Scientist: The target is the iron-sulfur cluster insertion protein ErpA from Psychromonas ingrahamii: MTSEVQVEVAMPIYFSDSAANKVKGLIAEEENPNMKLRVYVTGGGCSGFSYGFTFAETANEDDTKIENAGVTLLVDPMSLQYLVGGTVDYTNGLEGSRFFVNNPNATATCGCGSSFSM

The starting binder is a nanobody: QVQLQESGGGLVQAGGSLRLSCAASGRTWFINLMGWYRQAPGKEREFVATIDRDGSTNYADSVKGRFTISRDNAKNTVYLQMNSLKPEDTAVYYCAASENLGASYDDTGGGYDYWGQGTQVTVSS

Structure prediction before any mutation:
């Protein structure tokens, strides 16, 4: 959405199969078919901002929507600026399961990738 | 909004066991990470254990092997089974929960959103 060239942006942000399938399972568990995943950026973290995730039942008019496996990812316009080119993913790691953002093109994010409970 | 209510605290002899409960009410389906913290008089609040919705757990070194956290998603309740209790386990135990689905025990994205009122655990020698 900031390109000066007449090239359509194919995917401003990617919603991985792992993350979409996790949300699909949670929808079934909670019996809430309107559930959508929202990714957002707030202040905090090593570089002055951090990523967060919550569920939403409705989209705002200006949200960007990305669909995968029948599941909707929502991103507000302000947060989208910091997420372009990234992937919303889900990890089931040794120290816990969580949603996260993998954004290899970010130049201002902290390398630690975490907003430790500071 | 979510409310957390702890129960199960009390007085127990050293070597004994106690089981704490933390019941979550309200819009609980937004909650992923829940945990237990404790604070002894004159000390800072310290981490005890966490559990996420998928059942993955983490423990402080001081309680590992003695305490077990578990979760009943149908009841929206988290439990802390405390075995082999020691006088140094005496504290007020607090339940905490995070709305951030990306939070983990070492990265809550700004801390926990909800805290209970606490339940007293006293371990006598």
């Amino acid at each position: 959405m900031t390109s000066e060239v007449q090239v359509e942006v194919a995917m401003p942000i990617y919603f991985s199969d792992s993350a979409a399938n996790k949300v699909k399972g949670l929808i079934a568990e909670e019996e809430n078919p309107n559930m959508k995943l929202r990714v957002y950026v707030t202040g905090g973290g090593c570089s002055g901002f951090s990523y967060g995730f919550t569920f939403a039942e409705t989209a705002n008019e200006d949200d960007t929507k990305i669909e995968n496996a029948g599941v909707t990812l929502l991103v507000d316009p302000m947060s989208l600026q910091y997420l372009v080119g990234g992937t919303v993913d889900y990890t089931n790691g040794l120290e816990g399961s969580r949603f996260f953002v993998n954004n290899p093109n970010a130049t201002a994010t902290c390398g630690c990738g975490s907003s430790f409970s500071m | 909004q979510v409310q957390l209510q702890e129960s199960g605290g009390g007085l127990v002899q050293a070597g004994g066991s106690l089981r704490l409960s933390c019941a979550a009410s309200g819009r609980t389906w937004f909650i992923n990470l829940m945990g237990w913290y404790r604070q002894a008089p004159g000390k800072e609040r310290e981490f005890v254990a966490t559990i996420d919705r998928d059942g993955s757990t983490n423990y402080a070194d001081s309680v590992k092997g003695r305490f077990t956290i578990s979760r009943d998603n149908a009841k929206n309740t988290v439990y802390l089974q405390m075995n082999s209790l020691k006088p140094e386990d005496t504290a007020v135990y607090y339940c905490a929960a995070s709305e951030n689905l990306g939070a983990s025990y070492d990265d809550t994205g700004g801390g926990y959103d909800y805290w209970g009122q606490g339940t007293q655990v006293t371990v006598s020698s």

Where does it sit?

Colleague: Against the target strands carrying Phe53, Phe55 and Phe99, the loop around Glu95, and a helix bearing Lys22 and Glu30. All three CDRs take part, and numbering is sequential along each chain. Every structure and outcome here comes from computation, not measurement.

Scientist: What does swapping the binder's tyrosine 105 to leucine do?

Colleague: This CDR3 tyrosine only grazes target Glu95. The modelled interface improves, and the variant becomes the incumbent. Leucine brushes target Glu95 and Gly96. Binder Ser56 and Asn58 lose contacts, but the binder's Gly102 backbone gains a hydrogen bond to target Arg98, so the smaller side chain may let CDR3 settle better.

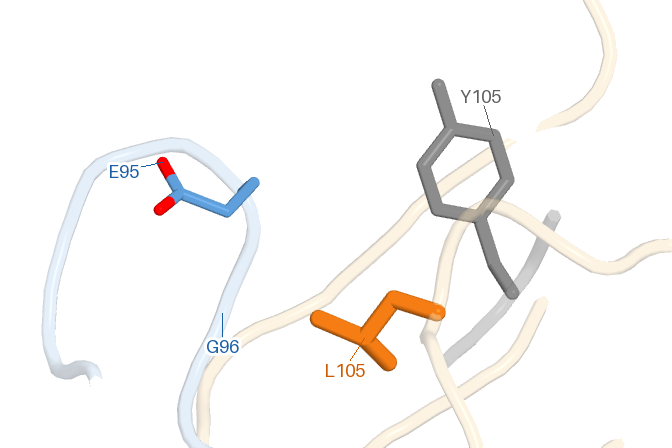
Tyrosine 105 (gray) to leucine (orange), with target Glu95 and Gly96 (blue). Only one of the repeated predictions is pictured each time, with dashes for its possible hydrogen bonds; the text follows the consensus of the predictions, so the two can differ.

Scientist: And leucine 101 to methionine?

Colleague: This CDR3 leucine pairs its backbone with target Phe53 and Phe99, and rests against both, plus Thr54 and Phe55. Predicted binding is unchanged, so leucine stays. Methionine packs only against target Phe55 and Phe99 but keeps the backbone bonds, which may matter more.

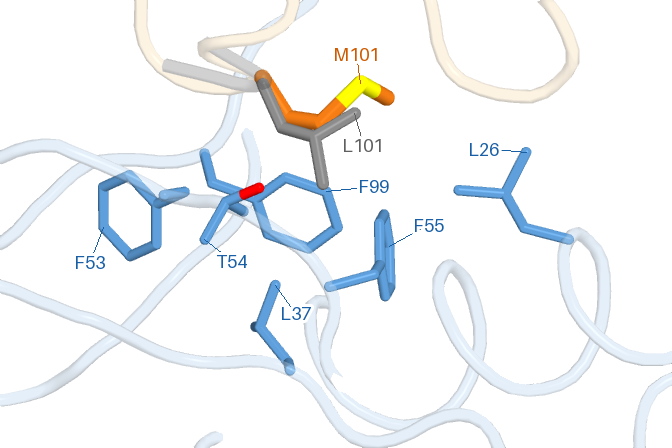
Leucine 101 to methionine, with target Phe53, Phe55 and Phe99.

Scientist: Next door, glycine 102 to methionine?

Colleague: Glycine supplies that backbone bond to target Arg98. The modelled interface deteriorates sharply, and the swap is dropped. No reliable pose emerges; perhaps a side chain crowds the loop or restricts its bend.

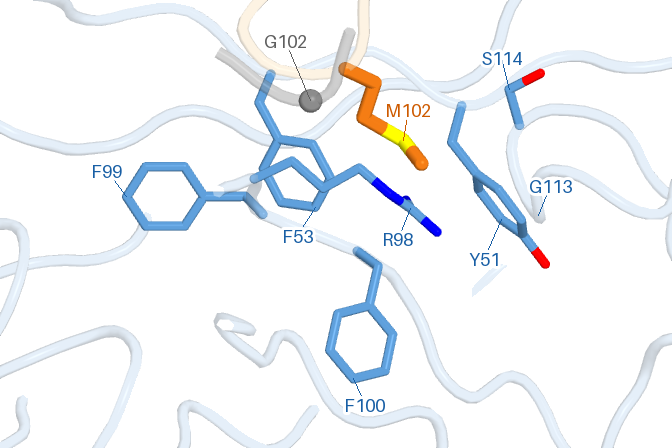
Glycine 102 to methionine, with target Phe53, Arg98 and Phe99.

Scientist: What about tryptophan 29 to lysine with leucine 101 to glutamine?

Colleague: The CDR1 tryptophan lies against target Glu30 and Met35, the leucine among the target's phenylalanines. The modelled interaction is about as strong, and the incumbent stands. Lysine forms a salt bridge with target Glu57 and glutamine keeps the backbone pairing, while binder Gly102 loses its bond. Gains and losses may cancel.

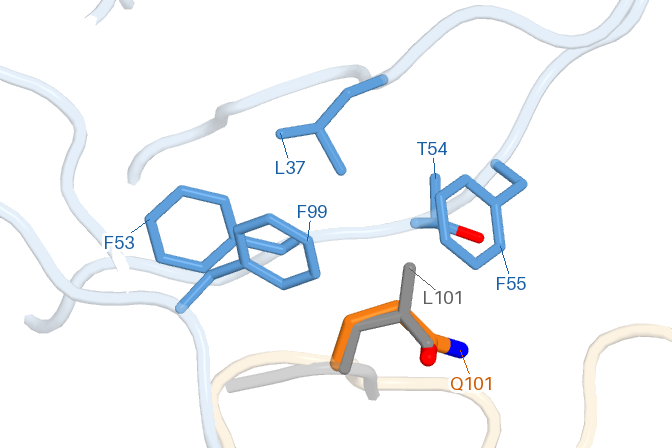
Leucine 101 to glutamine, with target Phe53, Phe55 and Phe99.

Scientist: Asparagine 100 to aspartate?

Colleague: This CDR3 asparagine hydrogen-bonds to the backbone of target Phe53. Predicted binding is unchanged, and asparagine stays. Aspartate keeps the bond, probably because its shape is so similar.

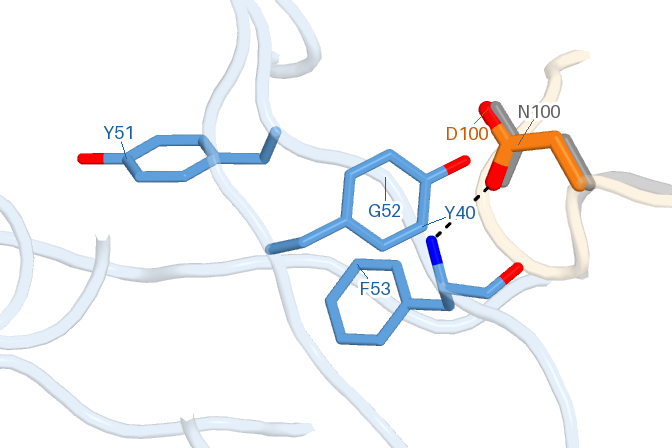
Asparagine 100 to aspartate, with target Gly52 and Phe53.

Scientist: How does phenylalanine 30 to glycine fare?

Colleague: The ring, in CDR1, leans on target Phe55. The modelled interaction gets stronger, giving a new incumbent. Glycine hardly reaches that residue, so the contacts don't explain the gain.

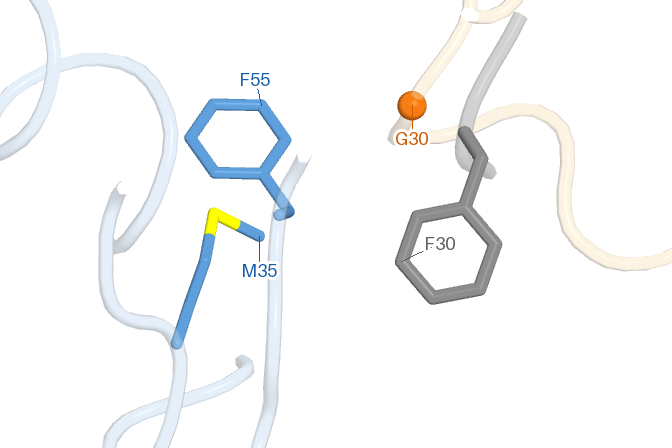
Phenylalanine 30 to glycine, with target Met35 and Phe55.

Scientist: Arginine 27 to lysine, together with aspartate 52 to tyrosine?

Colleague: The CDR1 arginine forms a salt bridge with target Glu57, and the CDR2 aspartate bonds to the backbone of target Ser97. Predicted binding is greatly reduced, so neither swap is kept. Lysine finds no lasting contact, and tyrosine lies against target Gly96 and Ser97. Binder Asp54 loses its links to target Lys22 and Tyr90. The ring may displace CDR2, though either swap could contribute.

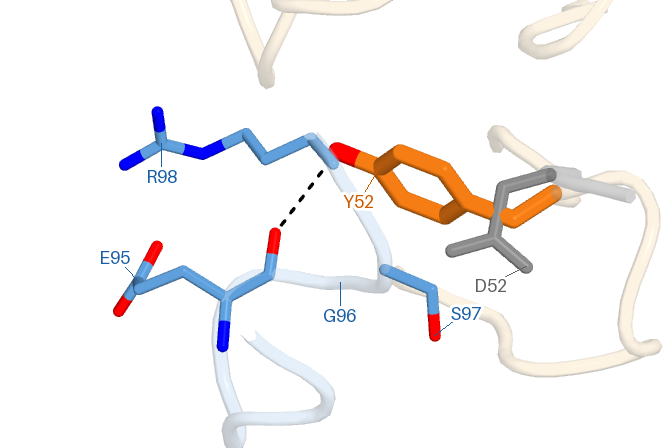
Aspartate 52 to tyrosine, with target Gly96 and Ser97.

Scientist: Tryptophan 29 to arginine with glycine 102 to tyrosine?

Colleague: Tryptophan now touches target Glu30, Met35, Phe55 and Glu57, while glycine bonds to target Arg98. This variant is expected to be a much weaker binder and is set aside. Its placement is uncertain, so contacts cannot apportion the blame.

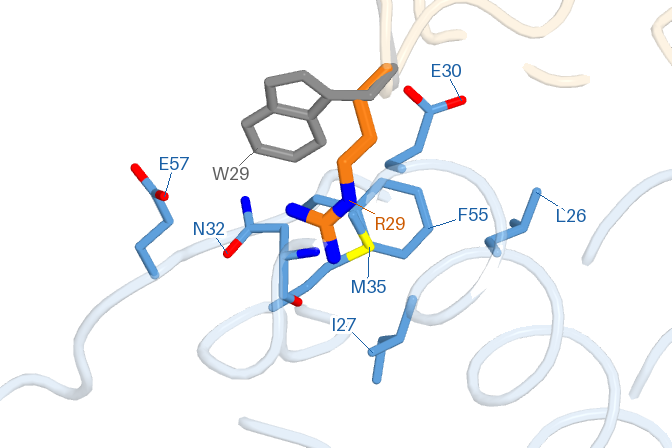
Tryptophan 29 to arginine, laid onto the earlier design's pose, with target Glu30, Met35 and Phe55.

Scientist: And aspartate 52 to tryptophan with glycine 102 to isoleucine?

Colleague: The original residues bond to target Ser97 and Arg98, respectively. The modelled interface deteriorates severely, leaving the incumbent in place. There is no dependable pose; added bulk at either position could be responsible.

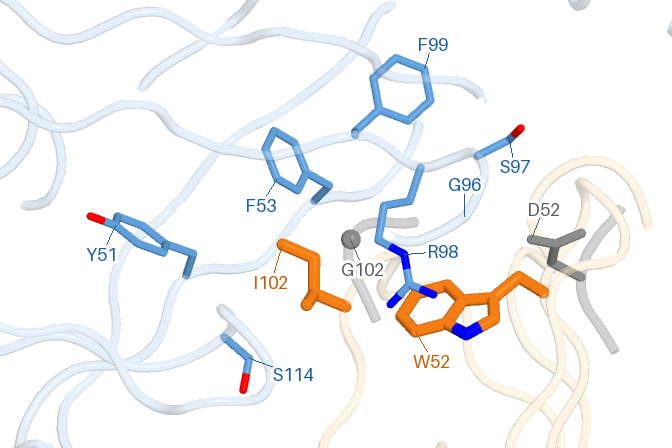
Glycine 102 to isoleucine and aspartate 52 to tryptophan, with target Ser97, Arg98 and Phe99.

Scientist: What about tryptophan 29 to phenylalanine?

Colleague: Tryptophan covers target Glu30, Met35, Phe55 and Glu57. Predicted binding is unchanged, so it stays. Phenylalanine keeps all but the Glu57 contact, and binder Ser104 meets target Arg98. A smaller aromatic ring seems sufficient.

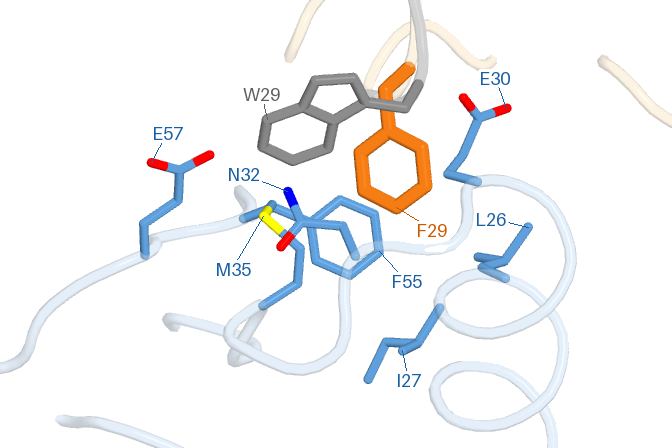
Tryptophan 29 to phenylalanine, with target Glu30, Met35 and Phe55.

Scientist: Leucine 101 to isoleucine?

Colleague: Leucine has its packing and its backbone bonds to target Phe53 and Phe99. The modelled interaction gets weaker, and leucine is retained. Isoleucine touches the same residues but loses the bond to target Phe99, which new bonds from binder Arg27 and Asp52 apparently don't offset. Unlike leucine, methionine and glutamine, it branches beside the backbone, which may distort the pairing.

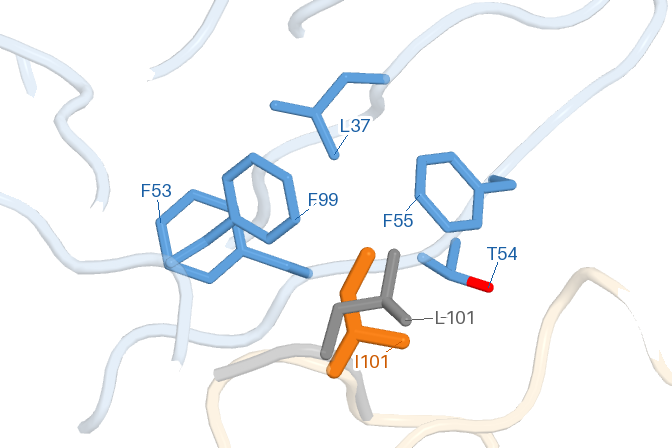
Leucine 101 to isoleucine, with target Phe53, Phe55 and Phe99.

Scientist: Aspartate 54 to glutamate plus glycine 102 to lysine?

Colleague: The CDR2 aspartate makes a salt bridge with target Lys22 and hydrogen bonds with target Tyr90 and Ser97; glycine holds target Arg98. Predicted binding is steeply reduced, and both swaps are discarded. With no trustworthy pose, their effects can't be separated.

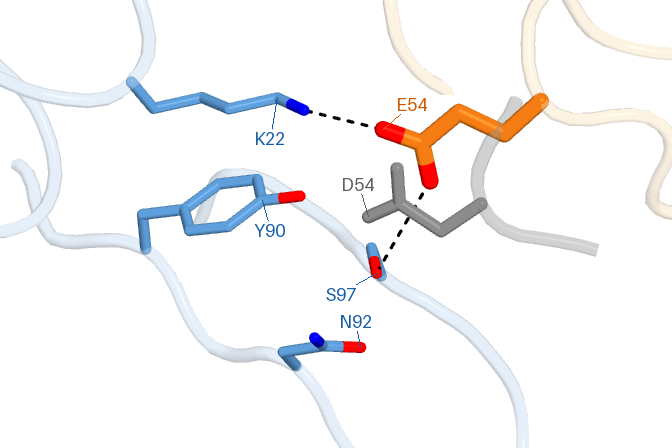
Aspartate 54 to glutamate, with target Lys22, Tyr90 and Ser97.

Scientist: How about asparagine 100 to serine?

Colleague: Asparagine reaches the backbone of target Phe53. The variant is expected to be a far weaker binder, so the incumbent remains. Its pose is unresolved, but since aspartate is tolerated, serine may be too short for that bond.

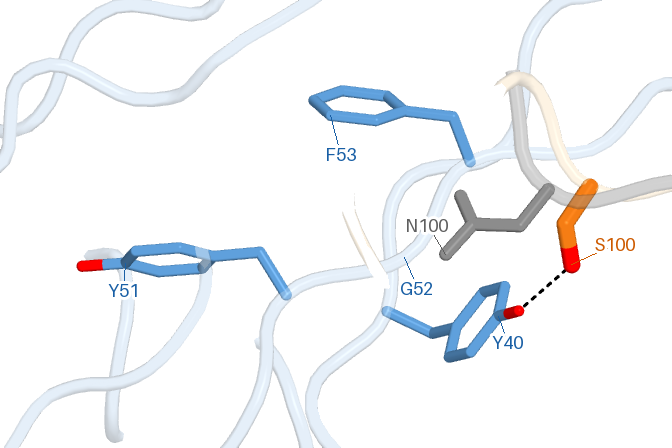
Asparagine 100 to serine, with target Gly52 and Phe53.

Scientist: And glycine 102 to tyrosine alone?

Colleague: Glycine again starts with its bond to target Arg98. The modelled interface deteriorates, and glycine stays. The binder shifts, with tyrosine lying against target Phe53, Arg98 and Phe99 and bonding to the Phe99 backbone. Other contacts form too, but binder Asp52 and Asp54 lose their bonds to target Ser97. Making room for the ring seems to cost CDR2 its grip. The loss is larger when tryptophan 29 to arginine comes too, suggesting that swap adds harm there.

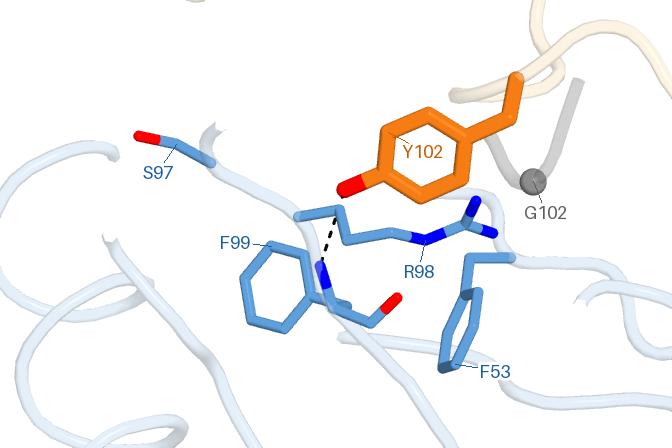
Glycine 102 to tyrosine, the old binder laid onto the new pose, with target Phe53, Arg98 and Phe99.

Scientist: Serine 56 to asparagine with aspartate 106 to threonine?

Colleague: The CDR2 serine skims target Gly93 and Gly96, and the CDR3 aspartate has no stable contact. The modelled interaction gets much stronger, making this the incumbent. Asparagine hydrogen-bonds to target Asn92 and rests on Gly96, while threonine lightly touches target Leu94 and Glu95. Binder Ser104 and Leu105 close in on that glutamate, Leu105 pairing backbones with it. Both the new asparagine bond and the removal of a negative charge near target Glu95 may help, but neither swap is isolated.

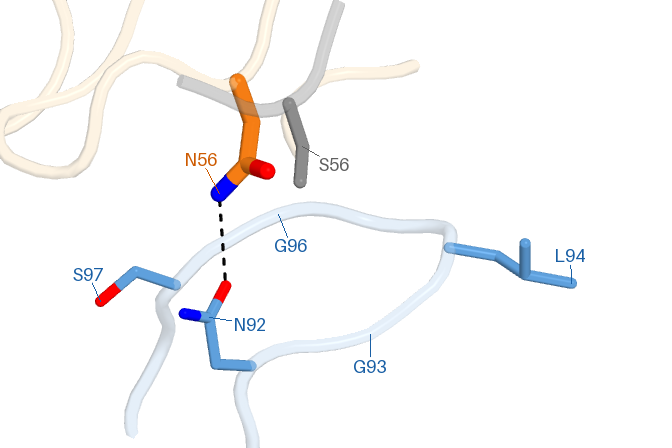
Serine 56 to asparagine, with target Asn92 and Gly96.

Scientist: What does asparagine 56 to glutamine do?

Colleague: Asparagine engages target Asn92 and Gly96. Predicted binding is reduced, so the swap is dropped. Glutamine still touches target Gly96 but bonds to Ser97 instead of Asn92, and binder Asn32 loses its bond to the target's Ser97 backbone. The longer side chain probably overshoots.

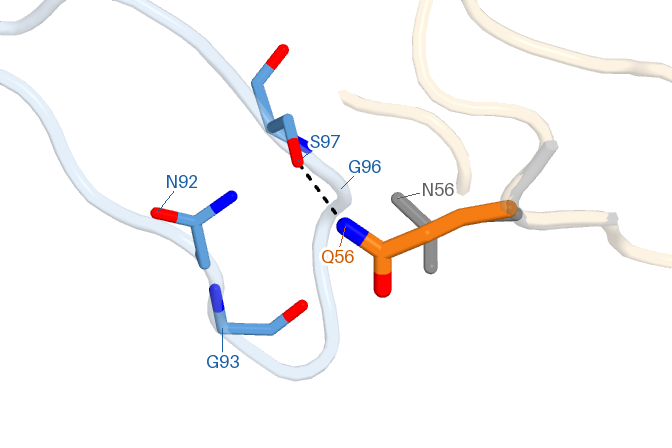
Asparagine 56 to glutamine, with target Asn92, Gly96 and Ser97.

Scientist: Which design ranks highest overall?

Colleague: The one combining tyrosine 105 to leucine, phenylalanine 30 to glycine, serine 56 to asparagine and aspartate 106 to threonine. It has a confidently modelled interface and is expected to be a much stronger binder than the start: QVQLQESGGGLVQAGGSLRLSCAASGRTWGINLMGWYRQAPGKEREFVATIDRDGNTNYADSVKGRFTISRDNAKNTVYLQMNSLKPEDTAVYYCAASENLGASLTDTGGGYDYWGQGTQVTVSS

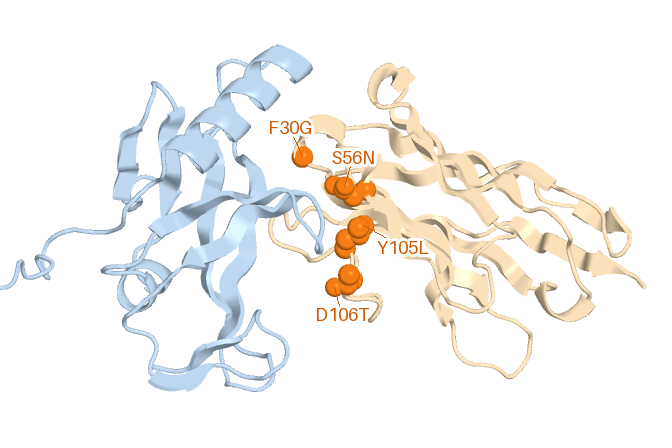
The final complex, with the target pale blue, the binder pale orange and side chains that differ from the start as orange spheres.

Scientist: So what does this target want from a binder?

Colleague: The predictions favor a CDR3 that pairs its backbone with target Phe53 and Phe99. On the binder, that means asparagine or aspartate at 100, leucine or another residue unbranched near the backbone at 101, and glycine at 102. In CDR2 they favor short polar side chains: Asp52 and Asp54 facing target Ser97 and Lys22, and Asn56 reaching target Asn92. Alongside them, binder Arg53 pairs with target Glu29 and Glu30.

Either aromatic ring tried suits binder position 29, while smaller residues do better than the original rings at 30 and 105. Neutral threonine at 106 is favored, at least together with Asn56. The predictions argue against serine at 100, isoleucine at 101, bulk at 102, extra length at 56 and, less certainly, large rings at 52.